The surface this binder covers, on a bacterial Rrf2 family transcriptional regulator, is built mostly from helices. Leucines, valines, alanines and a tryptophan give it a broad nonpolar stretch, with charged side chains alongside. The binder is a 71-residue miniprotein that lays two helices across it. All structures and binding effects described here are computed, and none is measured.

Target sequence: MQEMLQVTRQTEYAIRGLQELAGRDQTNPVQLKSIAAACEVSEAFLAKIFQMLAQAGIVKSHRGVKGGFSMARDAADITLREIVEVCEGGIALNHCLRKVDPCQDVDTCQVAEVWRKAQKALTGALEETSLADVM

Starting binder: GSSIEEAFRQFLDILEELMELIERLLDRSRRRKRSSRSTRHLYKLLRKIFEIKNEVRREFRKRFGFRSFFG

Predicted complex (target, then binder):
Amino acid sequence: MQEMLQVTRQTEYAIRGLQELAGRDQTNPVQLKSIAAACEVSEAFLAKIFQMLAQAGIVKSHRGVKGGFSMARDAADITLREIVEVCEGGIALNHCLRKVDPCQDVDTCQVAEVWRKAQKALTGALEETSLADVM
Amino acid sequence: GSSIEEAFRQFLDILEELMELIERLLDRSRRRKRSSRSTRHLYKLLRKIFEIKNEVRREFRKRFGFRSFFG
């Protein structure tokens, strides 16, 4: 329910954090504290976000005293759709459609078609935009 | 309202939140003097989502026009 209703500050800060990380020299991992400071976001909040991004294979977490984060994939290969899905717990529009039974009556079927078209248009737009495009 | 009407309202809210997110990214991009290409990509995305929102709003009004505001 809540996953479908809100695009949270998590997604915004994920994009801002990724912009910062991807713009850094990738020779060594970048400490989260440094990324959070540059983004003006609390380290604790960004840690939650970057854990989700690491689990999704967008960034790589490095352990140890010289640990931190690095990009796991080229910024041109990371879409805004992926970032939204990671941060919002799946595609919110799909959950909205699941709560409406599209075949109970004519009005319900017509509404489901409107939503399928809108969802396709939205996900398409987000898929056409990469992290590199908004660097 | 009906569960269908509530779903339309929730979907419009999601689109509005995405537009606000993109507007904040645009504001930050301009303040930090990021490339004009990045800014153009963000504007293009904002326009596409705005067009989707307008189409959904039009369908919402067809089905829930004055009834939604008075009942």

Residues of the target are always marked as such; all others belong to the binder. Each trial starts from the best design so far, and its substitutions carry forward only if predicted binding improves.

Compared with the starting design, do L18F and E55Y improve binding? Yes, predicted binding improves, and both are kept. On the first helix, L18 touches target L122, while the larger phenylalanine reaches target V84. On the second, E55 has no lasting partner, whereas tyrosine lies against target V114 and K117. Both rings plausibly bury more nonpolar surface, though this trial cannot divide the credit.

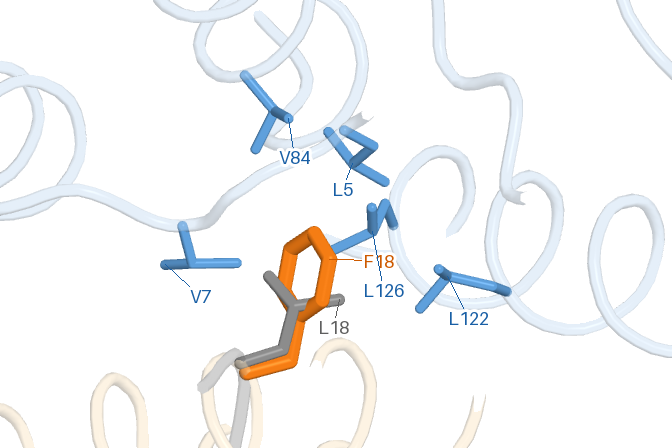
L18F near target V84, L122 and L126, with the old side chain gray, the new one orange and target residues blue. The close-ups each come from a single predicted structure, whose polar contacts are dashed; a bond that most other predictions lack is treated as absent in the text.

If we introduce L25S and E59I, does binding go down? Yes, it is predicted to drop. L25, on the first helix, rests against target I15 and R16, and the small, polar serine holds neither. Position 59, on the second, touches target V114 either way. Losing the leucine is a likely cause, although several contacts elsewhere also shift.

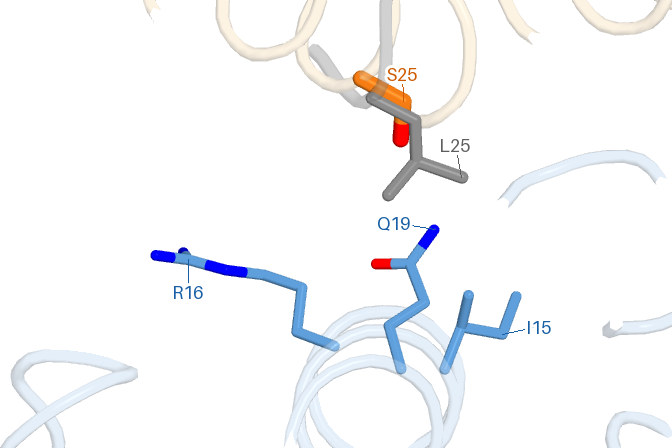
L25S beside target I15, R16 and Q19.

Do R28P and H41Q sacrifice binding strength? No, predicted strength is preserved. R28, late in the first helix, hydrogen-bonds to the backbone of target A38 but also presses against target R16, another positive charge. Proline gives up both interactions, so loss and relief may cancel. On the second helix, glutamine keeps the histidine's contact with target D133.

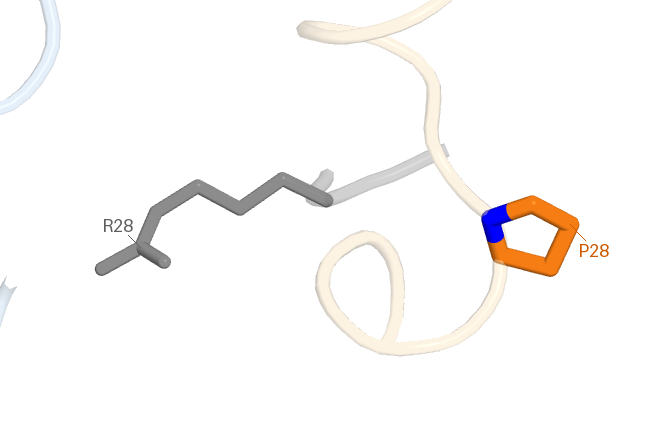
R28P, with the old binder laid onto the new pose and no target residue near enough to draw.

Does the version with I14V and H41F bind better than the best design so far? No, predicted binding is on a par. Shortening I14 on the first helix retains target M4 but lets go of target L93. Phenylalanine meets target D133 as histidine does, and R37 gains a salt bridge to that aspartate, without net benefit.

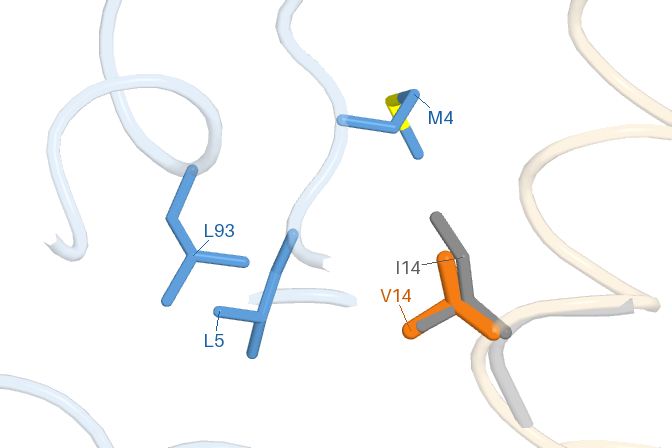
I14V among target M4, L5 and L93.

With E17I and H41K, does binding fall? No, it holds steady in the model. E17, on the first helix, has no stable contact, while isoleucine reaches target M4, L5 and T8. Lysine stays against target D133, which again pairs with R37. The contacts do not explain why the added nonpolar packing brings no gain.

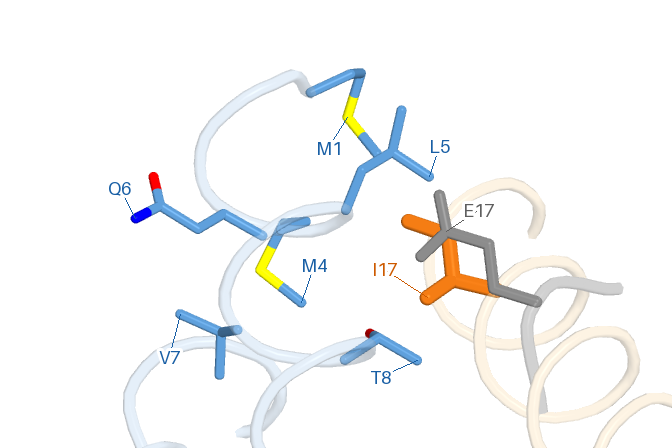
E17I near target M4, L5 and T8.

Is strength sacrificed by I4L and A7V? No, the prediction preserves it. At the start of the first helix, leucine keeps target V111 and adds target V100, while valine keeps target W115 and adds target C96. Touching more residues, then, need not make a better design.

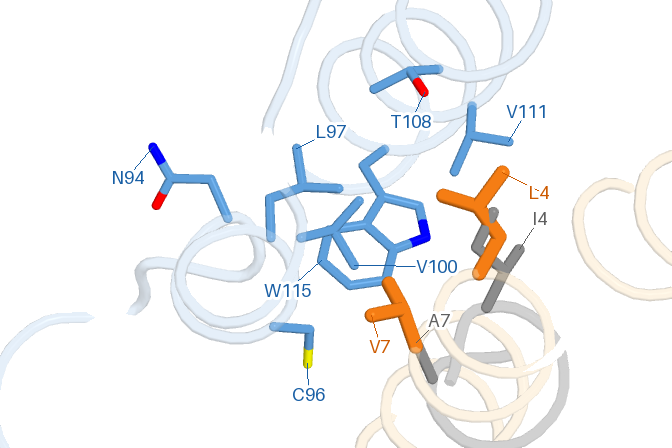
I4L and A7V with target C96, V100, V111 and W115.

Against the best design so far, do F11A and R28Y improve binding? Yes, computed binding improves, and both carry forward. Alanine at 11, on the first helix, still touches target W115 despite losing the ring. Tyrosine at 28 gives up the hydrogen bond to target A38 and lies against target R16 and C39. Unlike proline, it removes the positive charge while maintaining contact, which may be the advantage. Neither substitution is tested alone, however, and other residues adjust: L15 meets target L93, and R31 forms a salt bridge with target E40 while approaching the like charge of target R16.

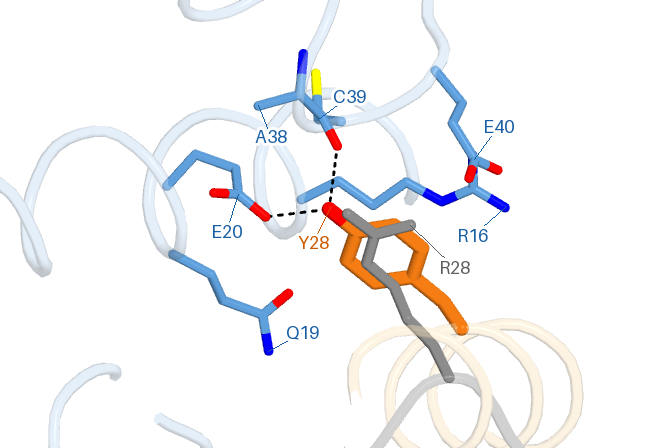
R28Y beside target R16, A38, C39 and E40.

If we now introduce A7E and R34Y, does binding go down? No, it is expected to hold steady. Glutamate touches target W115 just as alanine does. In the loop between the binder's helices, tyrosine keeps the arginine's contact with target Q19 and adds a hydrogen bond to target E20, perhaps worth little in competition with water.

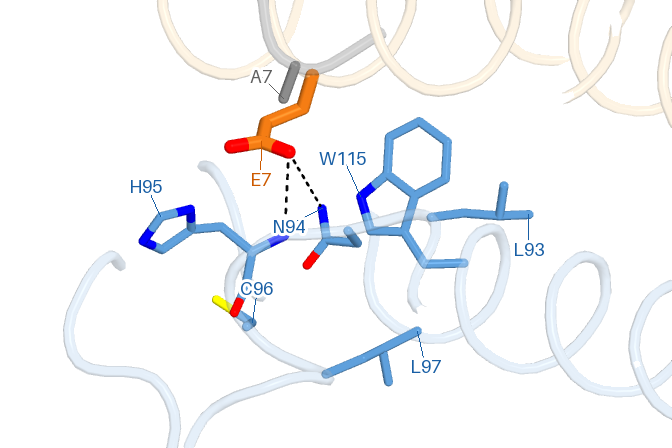
A7E near target L93, C96 and W115.

Do F18S and S38N cost binding strength? Yes, predicted strength is lost. In the best design so far, F18 spans target V84 and L122, and serine engages neither. Early in the second helix, asparagine retains the contacts of S38 with target V134 and M135 and adds a hydrogen bond to the latter's backbone. H41 also gains one to the backbone of target D133. These polar gains apparently cannot replace the ring's nonpolar contacts.

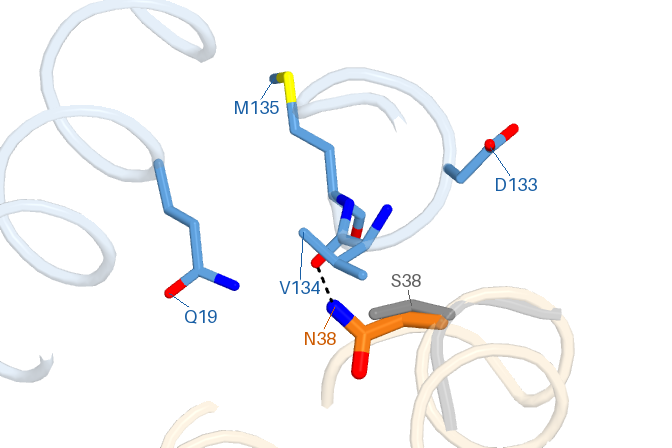
S38N with target Q19, D133, V134 and M135.

Does pairing A7E with I52V improve on the best design so far? No, modelled binding is comparable. Glutamate keeps target W115 and this time also touches target N94. On the second helix, I52 covers target A118, A121 and L122, whereas the shorter valine reaches only the alanines, a trim that seems tolerated.

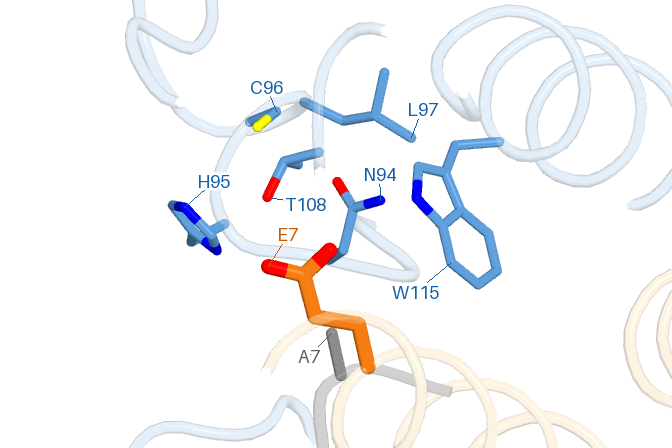
A7E beside target N94, H95 and W115.

Does binding go down with R24H and L45F? Yes, it drops in the prediction. R24, on the first helix, forms a salt bridge with target E12 while lying against the like-charged target R9. Histidine leaves that arginine and trades the bridge for a hydrogen bond. On the second helix, phenylalanine touches target A125 and L126 as leucine does, but nearby I49 loses target L122. The missing charge pair, the bulkier ring or both could be responsible.

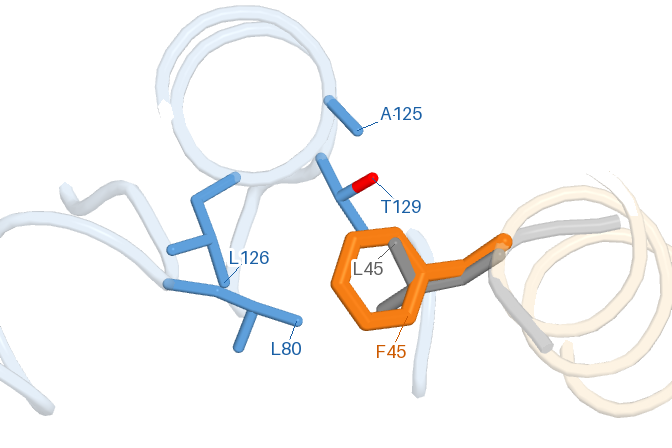
L45F among target L80, A125, L126 and T129.

Do S38A and R63F sacrifice strength? No, computed strength is maintained. Alanine stays against target V134 and M135 without the serine's hydrogen bond to the target backbone. Late in the second helix, R63 only grazes the target, while phenylalanine settles against target D107 and V111. The two effects may be small, or may offset each other.

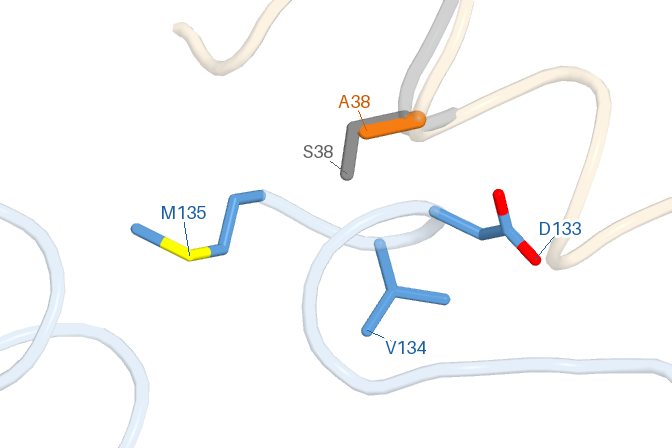
S38A next to target D133, V134 and M135.

Is binding better when A7E comes with R32K? No, it is predicted to match the best design so far. Glutamate now touches target H95 as well as target W115. At the end of the first helix, lysine keeps the arginine's hydrogen bond to the backbone of target A38 and moves its salt bridge from target E20 to target E40, seemingly an even exchange.

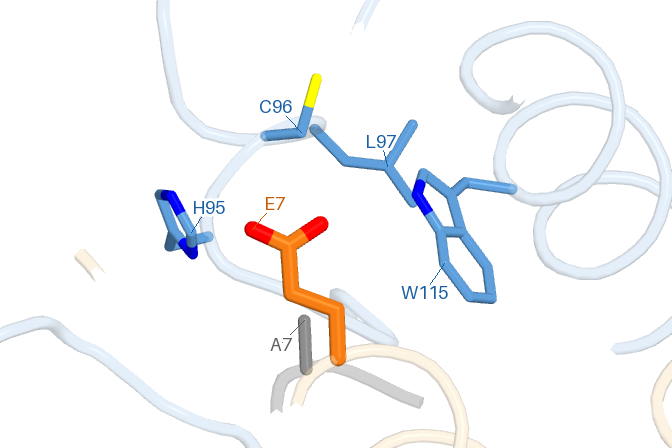
A7E with target H95, C96, L97 and W115.

If we make Y28E and R63T, does binding weaken? No, the prediction holds steady. Glutamate loses the tyrosine's contact with target C39 but forms a salt bridge with target R16, and threonine gives up the faint contacts of R63. This suggests that position 28 need not be aromatic, provided it meets that target arginine without repelling it.

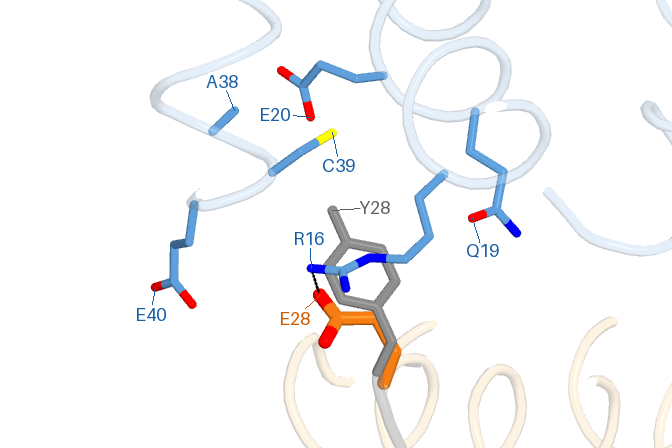
Y28E near target R16, E20 and C39.

Is any strength given up with S3N and I52V? No, modelled strength is preserved. Position 3, at the beginning of the first helix, makes no lasting contact with either side chain. Valine at 52 again keeps target A118 and A121 and releases target L122, while S38 gains a hydrogen bond to the backbone of target M135.

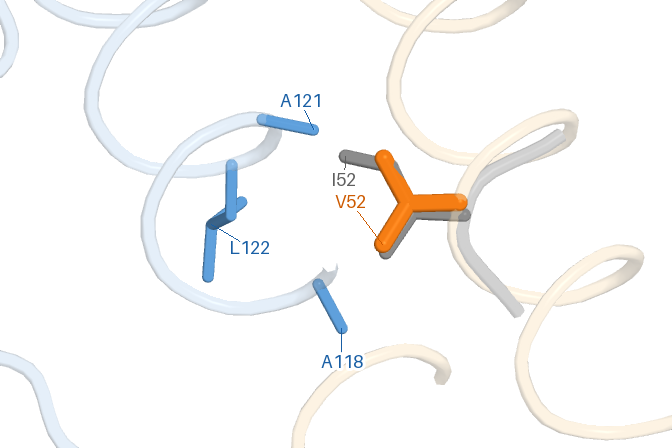
I52V beside target A118, A121 and L122.

Compared with the best design so far, do R32K and Y55A improve binding? No, predicted binding is about level. Lysine again switches the salt bridge from target E20 to target E40, and alanine loses the tyrosine's hold on target V114 and K117. That this ring seems dispensable hints that L18F matters more in the first trial, though it does not prove it.

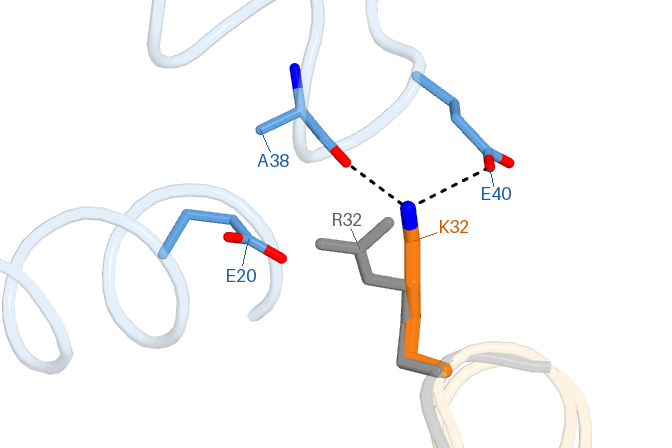
R32K with target E20, A38 and E40.

The best design overall comes from the seventh trial and carries F11A, L18F, R28Y and E55Y. It is predicted to bind better than the starting design, and its interface is modelled with confidence.

Final binder: GSSIEEAFRQALDILEEFMELIERLLDYSRRRKRSSRSTRHLYKLLRKIFEIKNYVRREFRKRFGFRSFFG

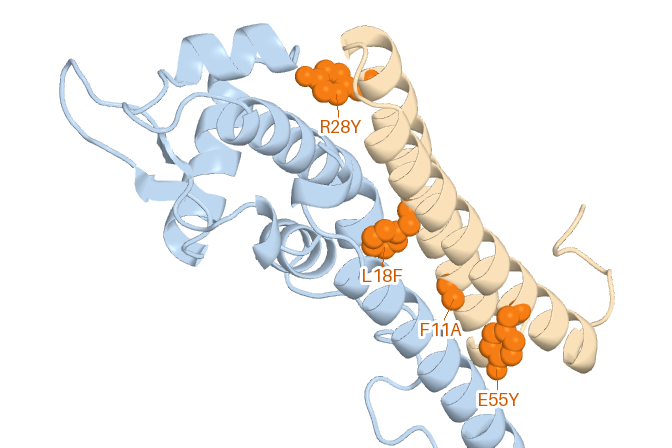
The final complex, with the target pale blue, the binder pale orange and side chains that differ from the start as orange spheres.

What, then, does this target want? The predictions favor substantial nonpolar side chains along the first helix: phenylalanine at 18 against target V84 and L122, and leucine at 25 against target I15. Beside target W115, alanine suffices at 11, with F8 still supplying a ring. On the second helix, L45, I49 and I52 cover the target's surface from A118 to L126, and valine is tolerated at 52. Among the charges, the favored designs keep R24 paired with target E12 and offer target R16 a tyrosine or glutamate at 28.

Because the substitutions come in pairs, the cautions are inferences: avoid serine at 18 or 25, a positive charge at 28, and histidine at 24 together with phenylalanine at 45. Positions 4, 7, 17, 34, 41 and 63 accept the alternatives tried, but added contacts there bring no predicted gain.